The target, a plasmid stabilization protein from Streptomycetaceae, had this sequence: MSYTIEYHPKAELVRRSLPRAALTALDTLERQLQRDPWGAGTRMSGGLKDTLEAPFGRYGFATYVVQDARVLVSVIHLSWAG

The starting design was a 66-residue helical minibinder: MSEFLERFGSEGQARRMMRHILRAIAAEADPEAVRAVRKALREATDERGLEKAYNQLIEIIRKVQQ

Here is the predicted structure of the unmutated complex.
């Protein structure tokens, strides 16, 4: 099963501004999300249902929502400290 | 909400990201600077304390990237 990845508008704006090293690391995370989004990150406590977070590279962090019924991962937040 | 929390989404996410970065750069960074950020993270009880820790961490990252 291979999940489709979509980006929320605020996350897409951040994605467009990422340097090449960050985009390379994000590409690796995207492959993990497509294969196994429940295993790629950690569930957020006290928050939204089926919402997880995962690092990417040395300085990146992503928040995403998994919808198994739609075979979809929605990336709702990105940040990069580098 | 504040610009700091909007960047990270929550105080919990900010803490986890900063711990991740510290683990990733500890071998290349000034050990006293790393210890100071870890201490600031432990002592932070609100967004202002977390932002202070984050600003210190950003300085370490810049030095590592030199």
């Amino acid at each position: 099963m291979s999940y489709t990845i979509e980006y929320h508008p605020k996350a897409e704006l951040v994605r467009r501004s990422l340097p090449r090293a960050a985009l390379t690391a994000l590409d690796t995370l995207e492959r993990q999300l497509q294969r196994d989004p429940w295993g790629a990150g950690t569930r957020m406590s006290g928050g939204l249902k089926d919402t997880l977070e995962a690092p990417f590279g040395r300085y990146g962090f992503a928040t995403y929502v998994v919808q198994d019924a739609r075979v979809l991962v929605s990336v709702i937040h990105l940040s990069w400290a580098g | 909400m504040s610009e700091f929390l909007e960047r990270f989404g929550s105080e919990g996410q900010a803490r986890r990201m900063m711990r991740h970065i510290l683990r990733a750069i500890a071998a290349e960074a000034d050990p006293e600077a790393v210890r100071a950020v870890r201490k600031a993270l432990r002592e932070a009880t609100d967004e202002r304390g977390l932002e202070k820790a984050y600003n210190q961490l950003i300085e370490i990252i810049r030095k590592v990237q030199q």

The site was a stretch of target sheet carrying Glu53, Pro55, Phe61, Thr63, His77, Ser79 and Trp80, with Arg58 and Tyr59 on an adjoining loop. The binder laid its second helix across this surface, while its first helix met the target's His77 and its fourth reached the target's Tyr59. All the structures and effects described here were computed, and none was measured.

In this binder, glutamate in place of Gln13 and leucine in place of Ile61 were predicted to reduce binding sharply. Gln13, on the second helix, had rested on the target's Phe61 and hydrogen-bonded to its Thr63, while Ile61, on the fourth, leaned on its Tyr59. The mutant could not be placed reliably on the target. A new carboxylate near the target's Glu53 may have been unwelcome, but either swap could have been responsible.

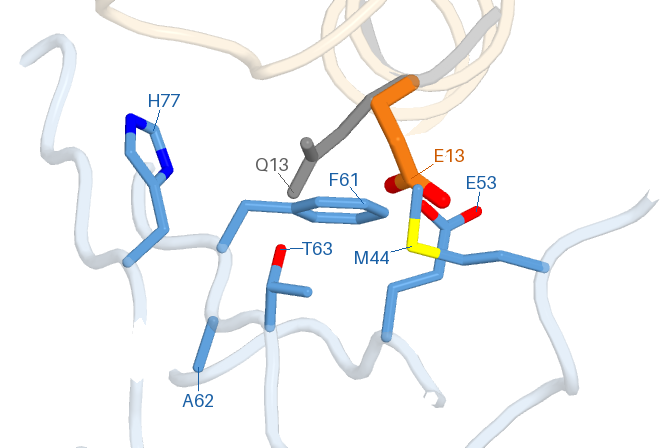
Glutamate in place of Gln13, overlaid on the earlier pose near the target's Glu53, Phe61 and Thr63, with the old side chain gray, the new one orange and target residues blue. Throughout, dashed lines are the polar contacts of just the one model drawn; some don't hold up in repeat predictions, and the text doesn't count them.

Introducing glutamate in place of Gln65 was expected to raise binding to the target. At the end of the fourth helix, the glutamine had only grazed the target's Tyr59 and Gly82. Glutamate formed a salt bridge with the target's Arg58 and lay against Tyr59, hydrogen-bonding to it. The side chains are nearly the same size, so the charge probably made the difference. This mutant became the best design so far.

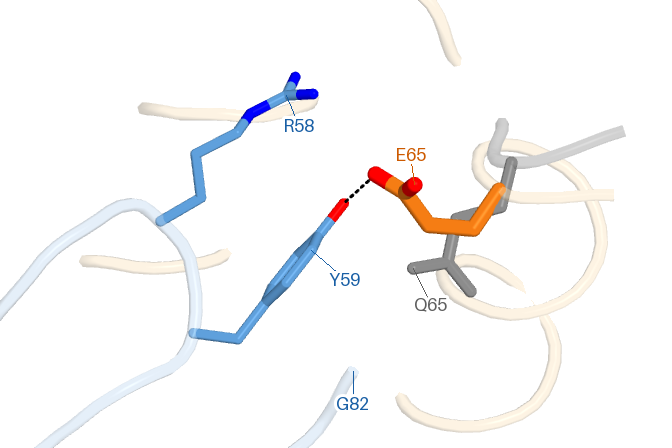
Glutamate in place of Gln65, with the target's Arg58, Tyr59 and Gly82.

With lysine in place of Arg7, tryptophan in place of Phe8 and phenylalanine in place of Ile61, the modelled association seemed to deteriorate badly. On the first helix, Arg7 had made a backbone hydrogen bond to the target's His77, and Phe8 had brushed its His77 and Ser79. No dependable pose emerged. Larger rings there, or where Ile61 met the target's Tyr59, may not have fitted.

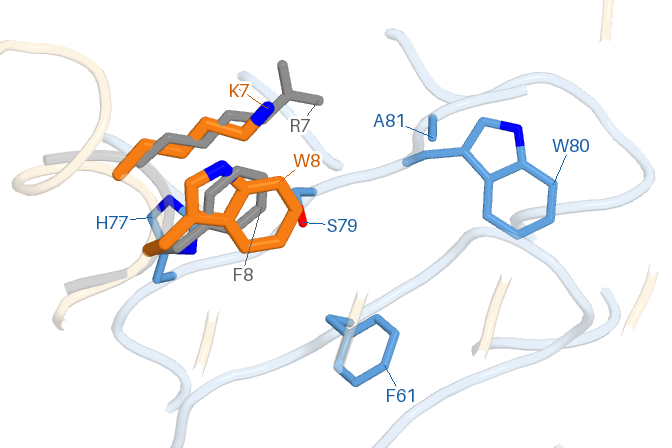
Lysine in place of Arg7 and tryptophan in place of Phe8, overlaid on the earlier pose by the target's His77, Ser79 and Trp80.

Aspartate in place of Ala24 reduced this binder's predicted binding. The alanine, on the second helix, had nestled against the target's Arg58 and hydrogen-bonded to it through the backbone. Aspartate traded this for a salt bridge, and the binder's His20 lost its hydrogen bond to the backbone of the target's Gly57. Close approach to the loop was apparently worth more than another charge pair.

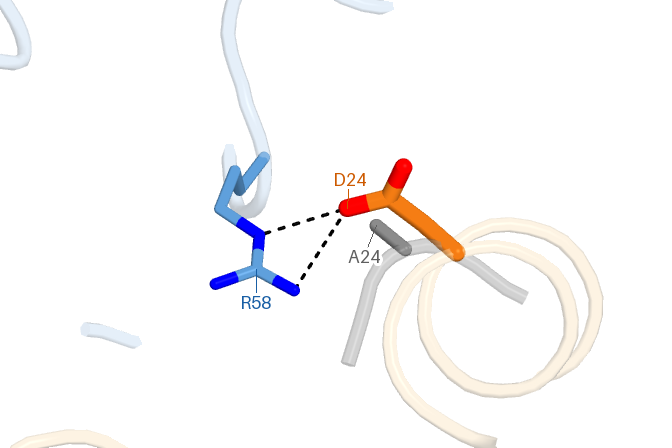
Aspartate in place of Ala24, beside the target's Arg58.

Introducing arginine in place of Gln13, glutamate in place of Ile21 and methionine in place of Ile58 was predicted to lower binding greatly. In the best design so far, the original residues touched the target's Met44, Tyr59 and Ala81, respectively. The mutant had no trustworthy pose. Putting a charge where isoleucine had covered an aromatic ring was one plausible cause.

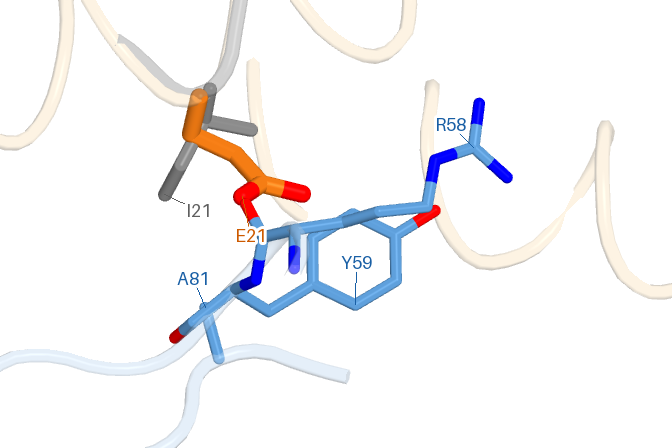
Glutamate in place of Ile21, overlaid on the earlier pose with the target's Arg58, Tyr59 and Ala81.

With glutamine in place of Ala24, threonine in place of Glu28 and valine in place of Glu65, the computed association appeared far weaker. All the original residues had engaged the target's Arg58, the glutamates through salt bridges, and Glu65 had also held its Tyr59. No convincing complex formed, perhaps because neither threonine nor valine has the charge or reach to pair with that arginine.

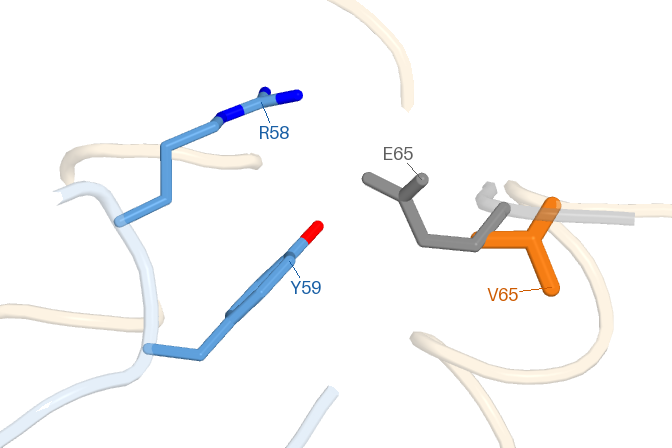
Valine in place of Glu65, overlaid on the earlier pose by the target's Arg58 and Tyr59.

In this binder, glutamine in place of Arg7, phenylalanine in place of Gln13 and leucine in place of Ile25 were predicted to boost binding greatly. Position 7 kept its backbone hydrogen bond to the target's His77, and position 25 stayed against its Tyr59. But where Gln13 had touched the target's Met44, phenylalanine spread over Glu53, Phe61, Ala62, His77 and Ser79 of the sheet. That broad ring was the likeliest source of the gain, although this mutant did not isolate it. All three swaps were carried forward.

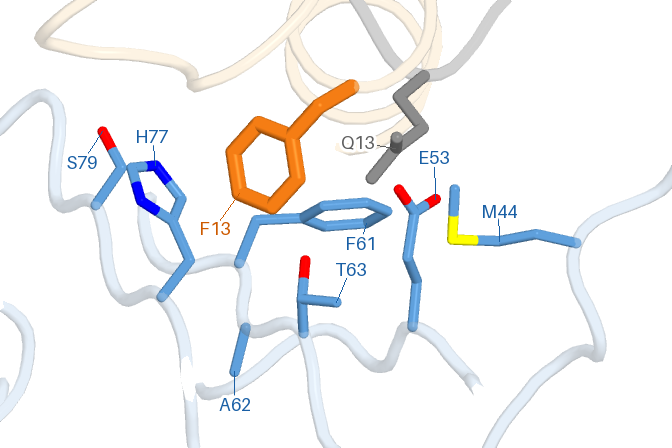
Phenylalanine in place of Gln13, among the target's Met44, Glu53, Phe61, Ala62, His77 and Ser79.

Introducing arginine in place of Gln7 and phenylalanine in place of Met17 was expected to lower binding steeply. Arginine kept the backbone bond to the target's His77 and added a hydrogen bond to the backbone of its Trp80. Met17, midway along the second helix, had lain on the target's Phe61, Ser79, Trp80 and Ala81; phenylalanine covered these plus Tyr59 and Gly60. The binder's Phe13 slipped off the target's Ala62, but the contacts hardly explained so large a loss.

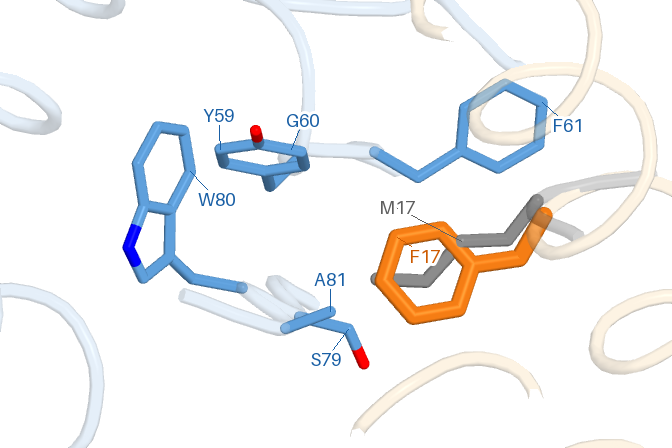
Phenylalanine in place of Met17, with the target's Tyr59, Phe61, Ser79 and Trp80.

With leucine in place of Phe13 and glutamate in place of Ile21, the modelled association seemed to deteriorate severely. The swaps removed the ring lying on the target's sheet and the hydrophobic contact with its Tyr59, and the binder's placement became uncertain. Glutamate at position 21 had again accompanied a lost pose, though again alongside another change.

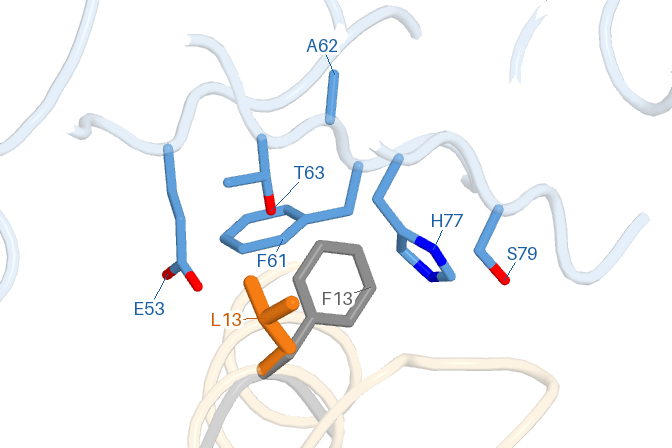
Leucine in place of Phe13, overlaid on the earlier pose near the target's Phe61, Ala62, His77 and Ser79.

In this binder, aspartate in place of Glu6, asparagine in place of Phe8 and leucine in place of Arg16 cut predicted binding heavily. Position 8 lost its backbone hydrogen bond to the target's His77, and position 16 lost its salt bridge to the target's Glu53 and its contact with Phe61. Position 6, formerly just skimming His77, made a backbone hydrogen bond to the target's Ser45. The binder shifted, bringing its Ile21 onto Phe61 while its Gln7 let go of His77 and its Phe13 left the target's Ala62 and Ser79. Phe8, Arg16 or both probably helped hold it in register.

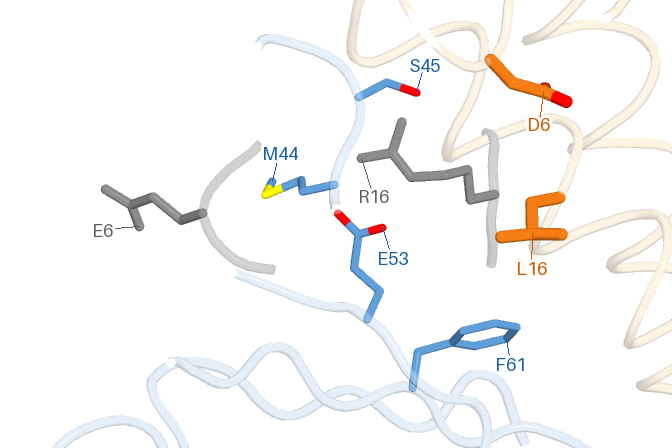
Leucine in place of Arg16 and aspartate in place of Glu6, with the target's Met44, Ser45, Glu53 and Phe61.

Introducing leucine in place of both Phe13 and Met17 was predicted to lower binding substantially. Leu13 touched the target's Met44, Glu53 and Phe61 but no longer Ala62, His77 or Ser79. Leu17 met the target's Gly60 and Phe61 but gave up Ser79, Trp80 and Ala81. The backbone bond to His77 passed from the binder's Gln7 to Glu6, and its His20 lost a hydrogen bond to the target's Arg58 backbone. Hydrophobicity alone seemed insufficient without the reach to span the sheet.

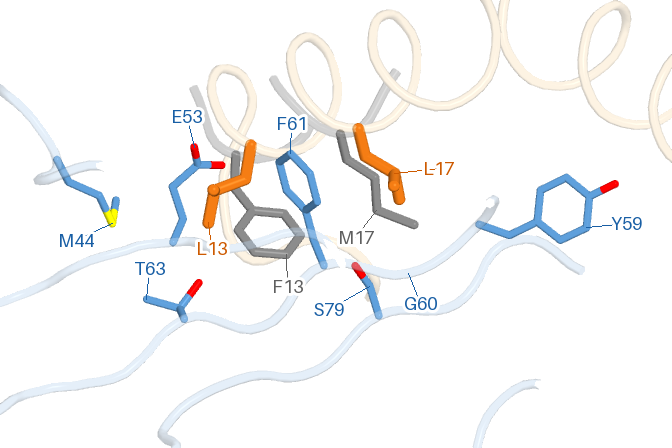
Leucine in place of Phe13 and Met17, with the target's Met44, Glu53, Gly60, Phe61 and Ser79.

With leucine in place of Ala14 and glutamate in place of Gly49, the computed association seemed to improve. Neither position, on the second and fourth helices respectively, made lasting contact with the target before or after, and the binder's Tyr54 came away from the target's Ala81. The contacts did not explain the gain, though replacing a helical glycine or improving internal packing might have steadied the fold. Both swaps joined the best design so far.

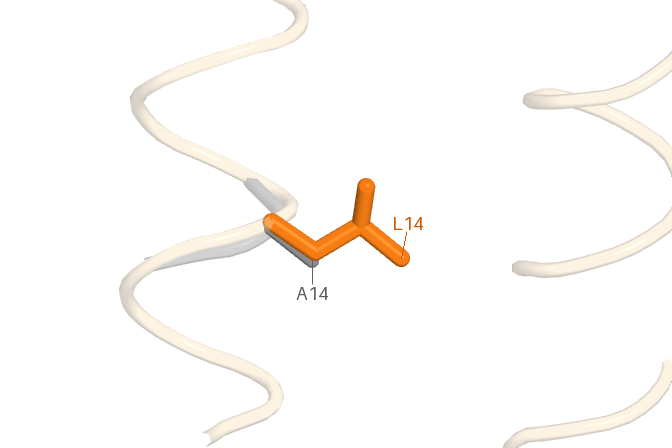
Leucine in place of Ala14, with no target residue near enough to show.

In this binder, serine in place of Gln7, phenylalanine in place of Met17 and serine in place of Ala24 did not appreciably alter predicted binding. Ser7 kept the backbone bond to the target's His77, and Phe17 again extended to its Tyr59 and Gly60. Ser24, still small, stayed against the target's Arg58 and hydrogen-bonded to its backbone. The binder's Phe13 lost the target's Ala62, this time with no net penalty. The swaps were not kept.

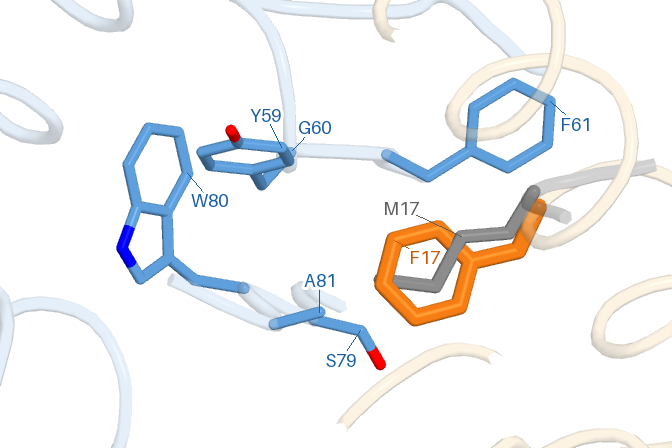
Phenylalanine in place of Met17, beside the target's Tyr59, Gly60, Phe61 and Trp80.

Introducing phenylalanine in place of Met17, aspartate in place of Glu32 and threonine in place of Asp46 was expected to leave binding about intact. Position 32, on the third helix, and position 46, in a loop, stayed clear of the target, while Phe17 made the same wider contacts without evident benefit. The ring thus looked tolerable, and its earlier poor showing may have reflected the accompanying Arg7 or the different background. The best design so far kept its methionine and was otherwise unchanged too.

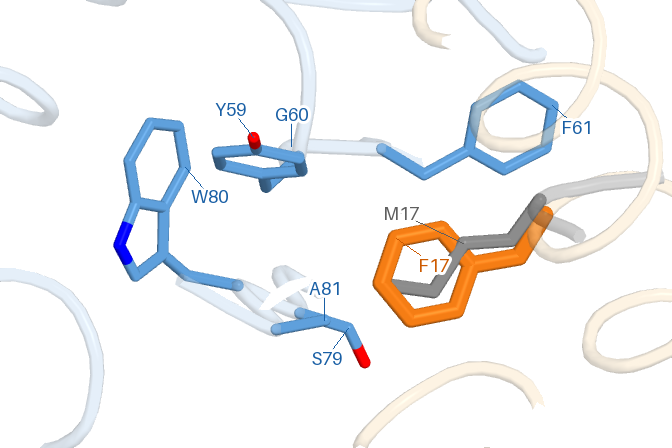
Phenylalanine in place of Met17, against the target's Phe61, Ser79, Trp80 and Ala81.

With asparagine in place of His20 and tyrosine in place of Ile21, the modelled association appeared to deteriorate sharply. His20 had rested on the target's Pro55 and Phe61 while hydrogen-bonding to the backbone of its Gly57 and Arg58, and Ile21 had lain against its Tyr59. No reliable pose remained. Asparagine may have been too short, or tyrosine too bulky.

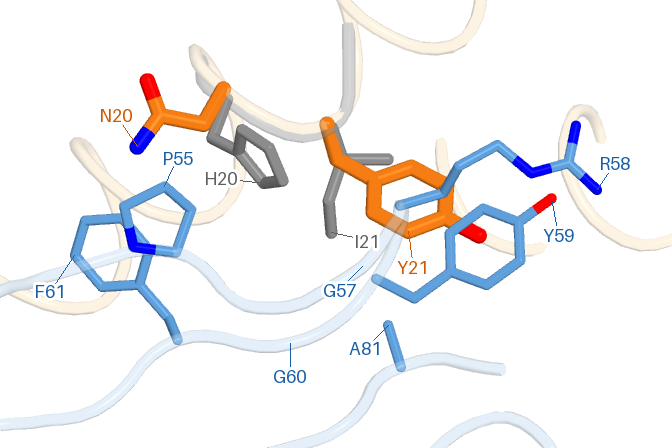
Asparagine in place of His20 and tyrosine in place of Ile21, overlaid on the earlier pose by the target's Pro55, Gly57, Arg58 and Tyr59.

In this binder, alanine in place of Met17 and phenylalanine in place of His20 were predicted to reduce binding greatly. Ala17 reached only the target's Phe61. Phe20 still sat on the target's Pro55 and Phe61 but, lacking ring nitrogens, could not hydrogen-bond to the loop. The binder's Phe13 also left the target's Ala62 and Ser79, and its Arg16 left Phe61, suggesting that the helix had loosened its hold.

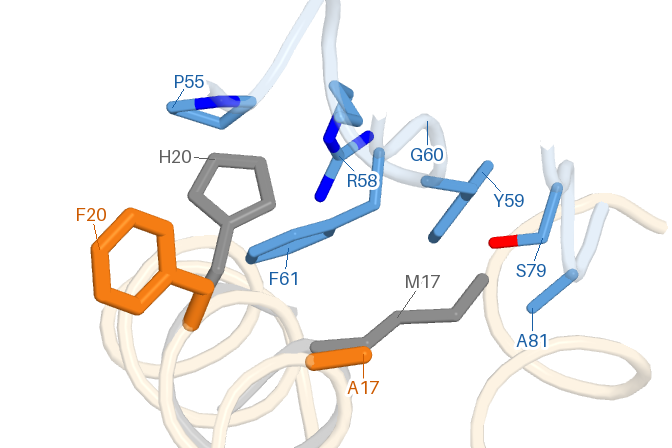
Phenylalanine in place of His20 and alanine in place of Met17, with the target's Pro55, Arg58, Phe61 and Ser79.

Introducing arginine in place of Phe13 lowered computed binding by a wide margin. Arginine retained the target's Phe61 and His77 and added packing and a hydrogen bond at Thr63, but lost Ala62 and Ser79. The binder's Gln7 gained a backbone bond to Ser79, while its His20 came off Phe61. This lone swap showed that Phe13 mattered, presumably because new polar contacts could not replace a flat, nonpolar ring on the sheet.

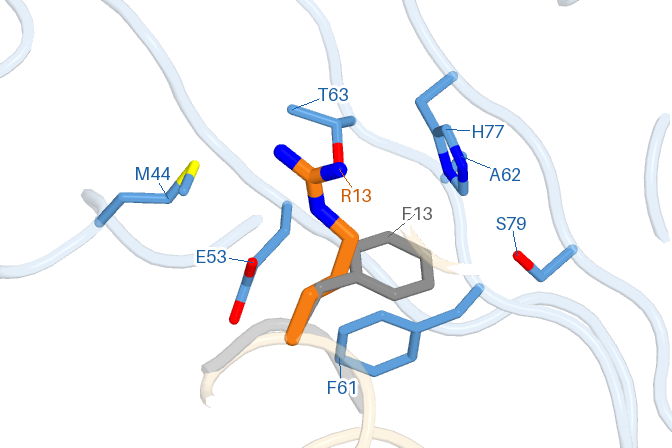
Arginine in place of Phe13, among the target's Phe61, Thr63, His77 and Ser79.

With valine in place of Phe13 and arginine in place of Lys52, the predicted association seemed to deteriorate. Valine touched only the target's Met44 and Phe61, and position 52, on the fourth helix, made no stable contact either way. The binder's Gln7 gained a backbone bond to the target's Ser79, but Met17 lost the target's Ala81 and His20 lost its bond to the target's Arg58 backbone. Valine was probably too small to stand in for the ring.

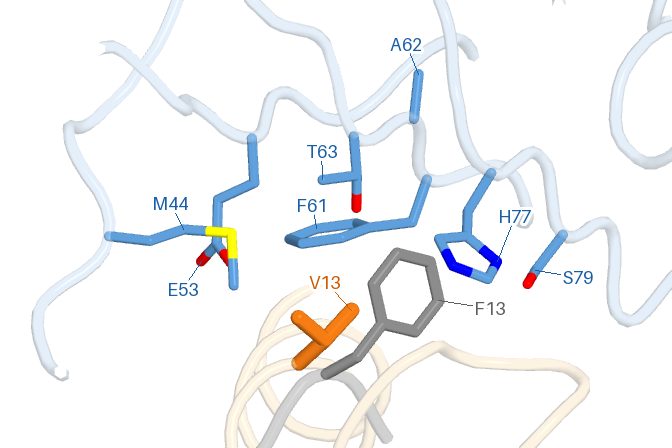
Valine in place of Phe13, among the target's Met44, Phe61, His77 and Ser79.

The best design overall carried Gln7, Phe13, Leu14, Leu25, Glu49 and Glu65, had a confidently modelled interface, and was predicted to bind far better than the start: MSEFLEQFGSEGFLRRMMRHILRALAAEADPEAVRAVRKALREATDERELEKAYNQLIEIIRKVEQ

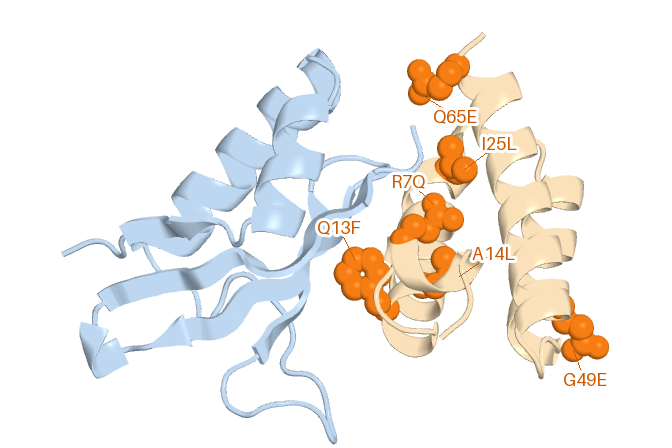
The whole final complex, with the target pale blue, the binder pale orange and the side chains that differ from the start as orange spheres.

Taken together, the predictions favored a binder whose second helix covered the sheet around the target's Phe61. That meant an aromatic ring at binder position 13, arginine at 16 to pair with the target's Glu53, methionine or a comparably long hydrophobe at 17, and histidine at 20 to combine packing with hydrogen bonds to the loop backbone. At that loop, they favored aliphatic residues at binder positions 21, 25 and 61 around the target's Tyr59, and a small residue at 24 with glutamates at 28 and 65 around its Arg58. The binder's Gln7 and Phe8 held the target's His77 through their backbones, and its Leu14 and Glu49 helped as a pair from outside the interface. The predictions went against arginine at 13 and aspartate at 24 and, on the less direct evidence of combined swaps, against smaller side chains at 13 and 17, a charge at 21, replacing His20 or Ile61, and giving up the salt bridges.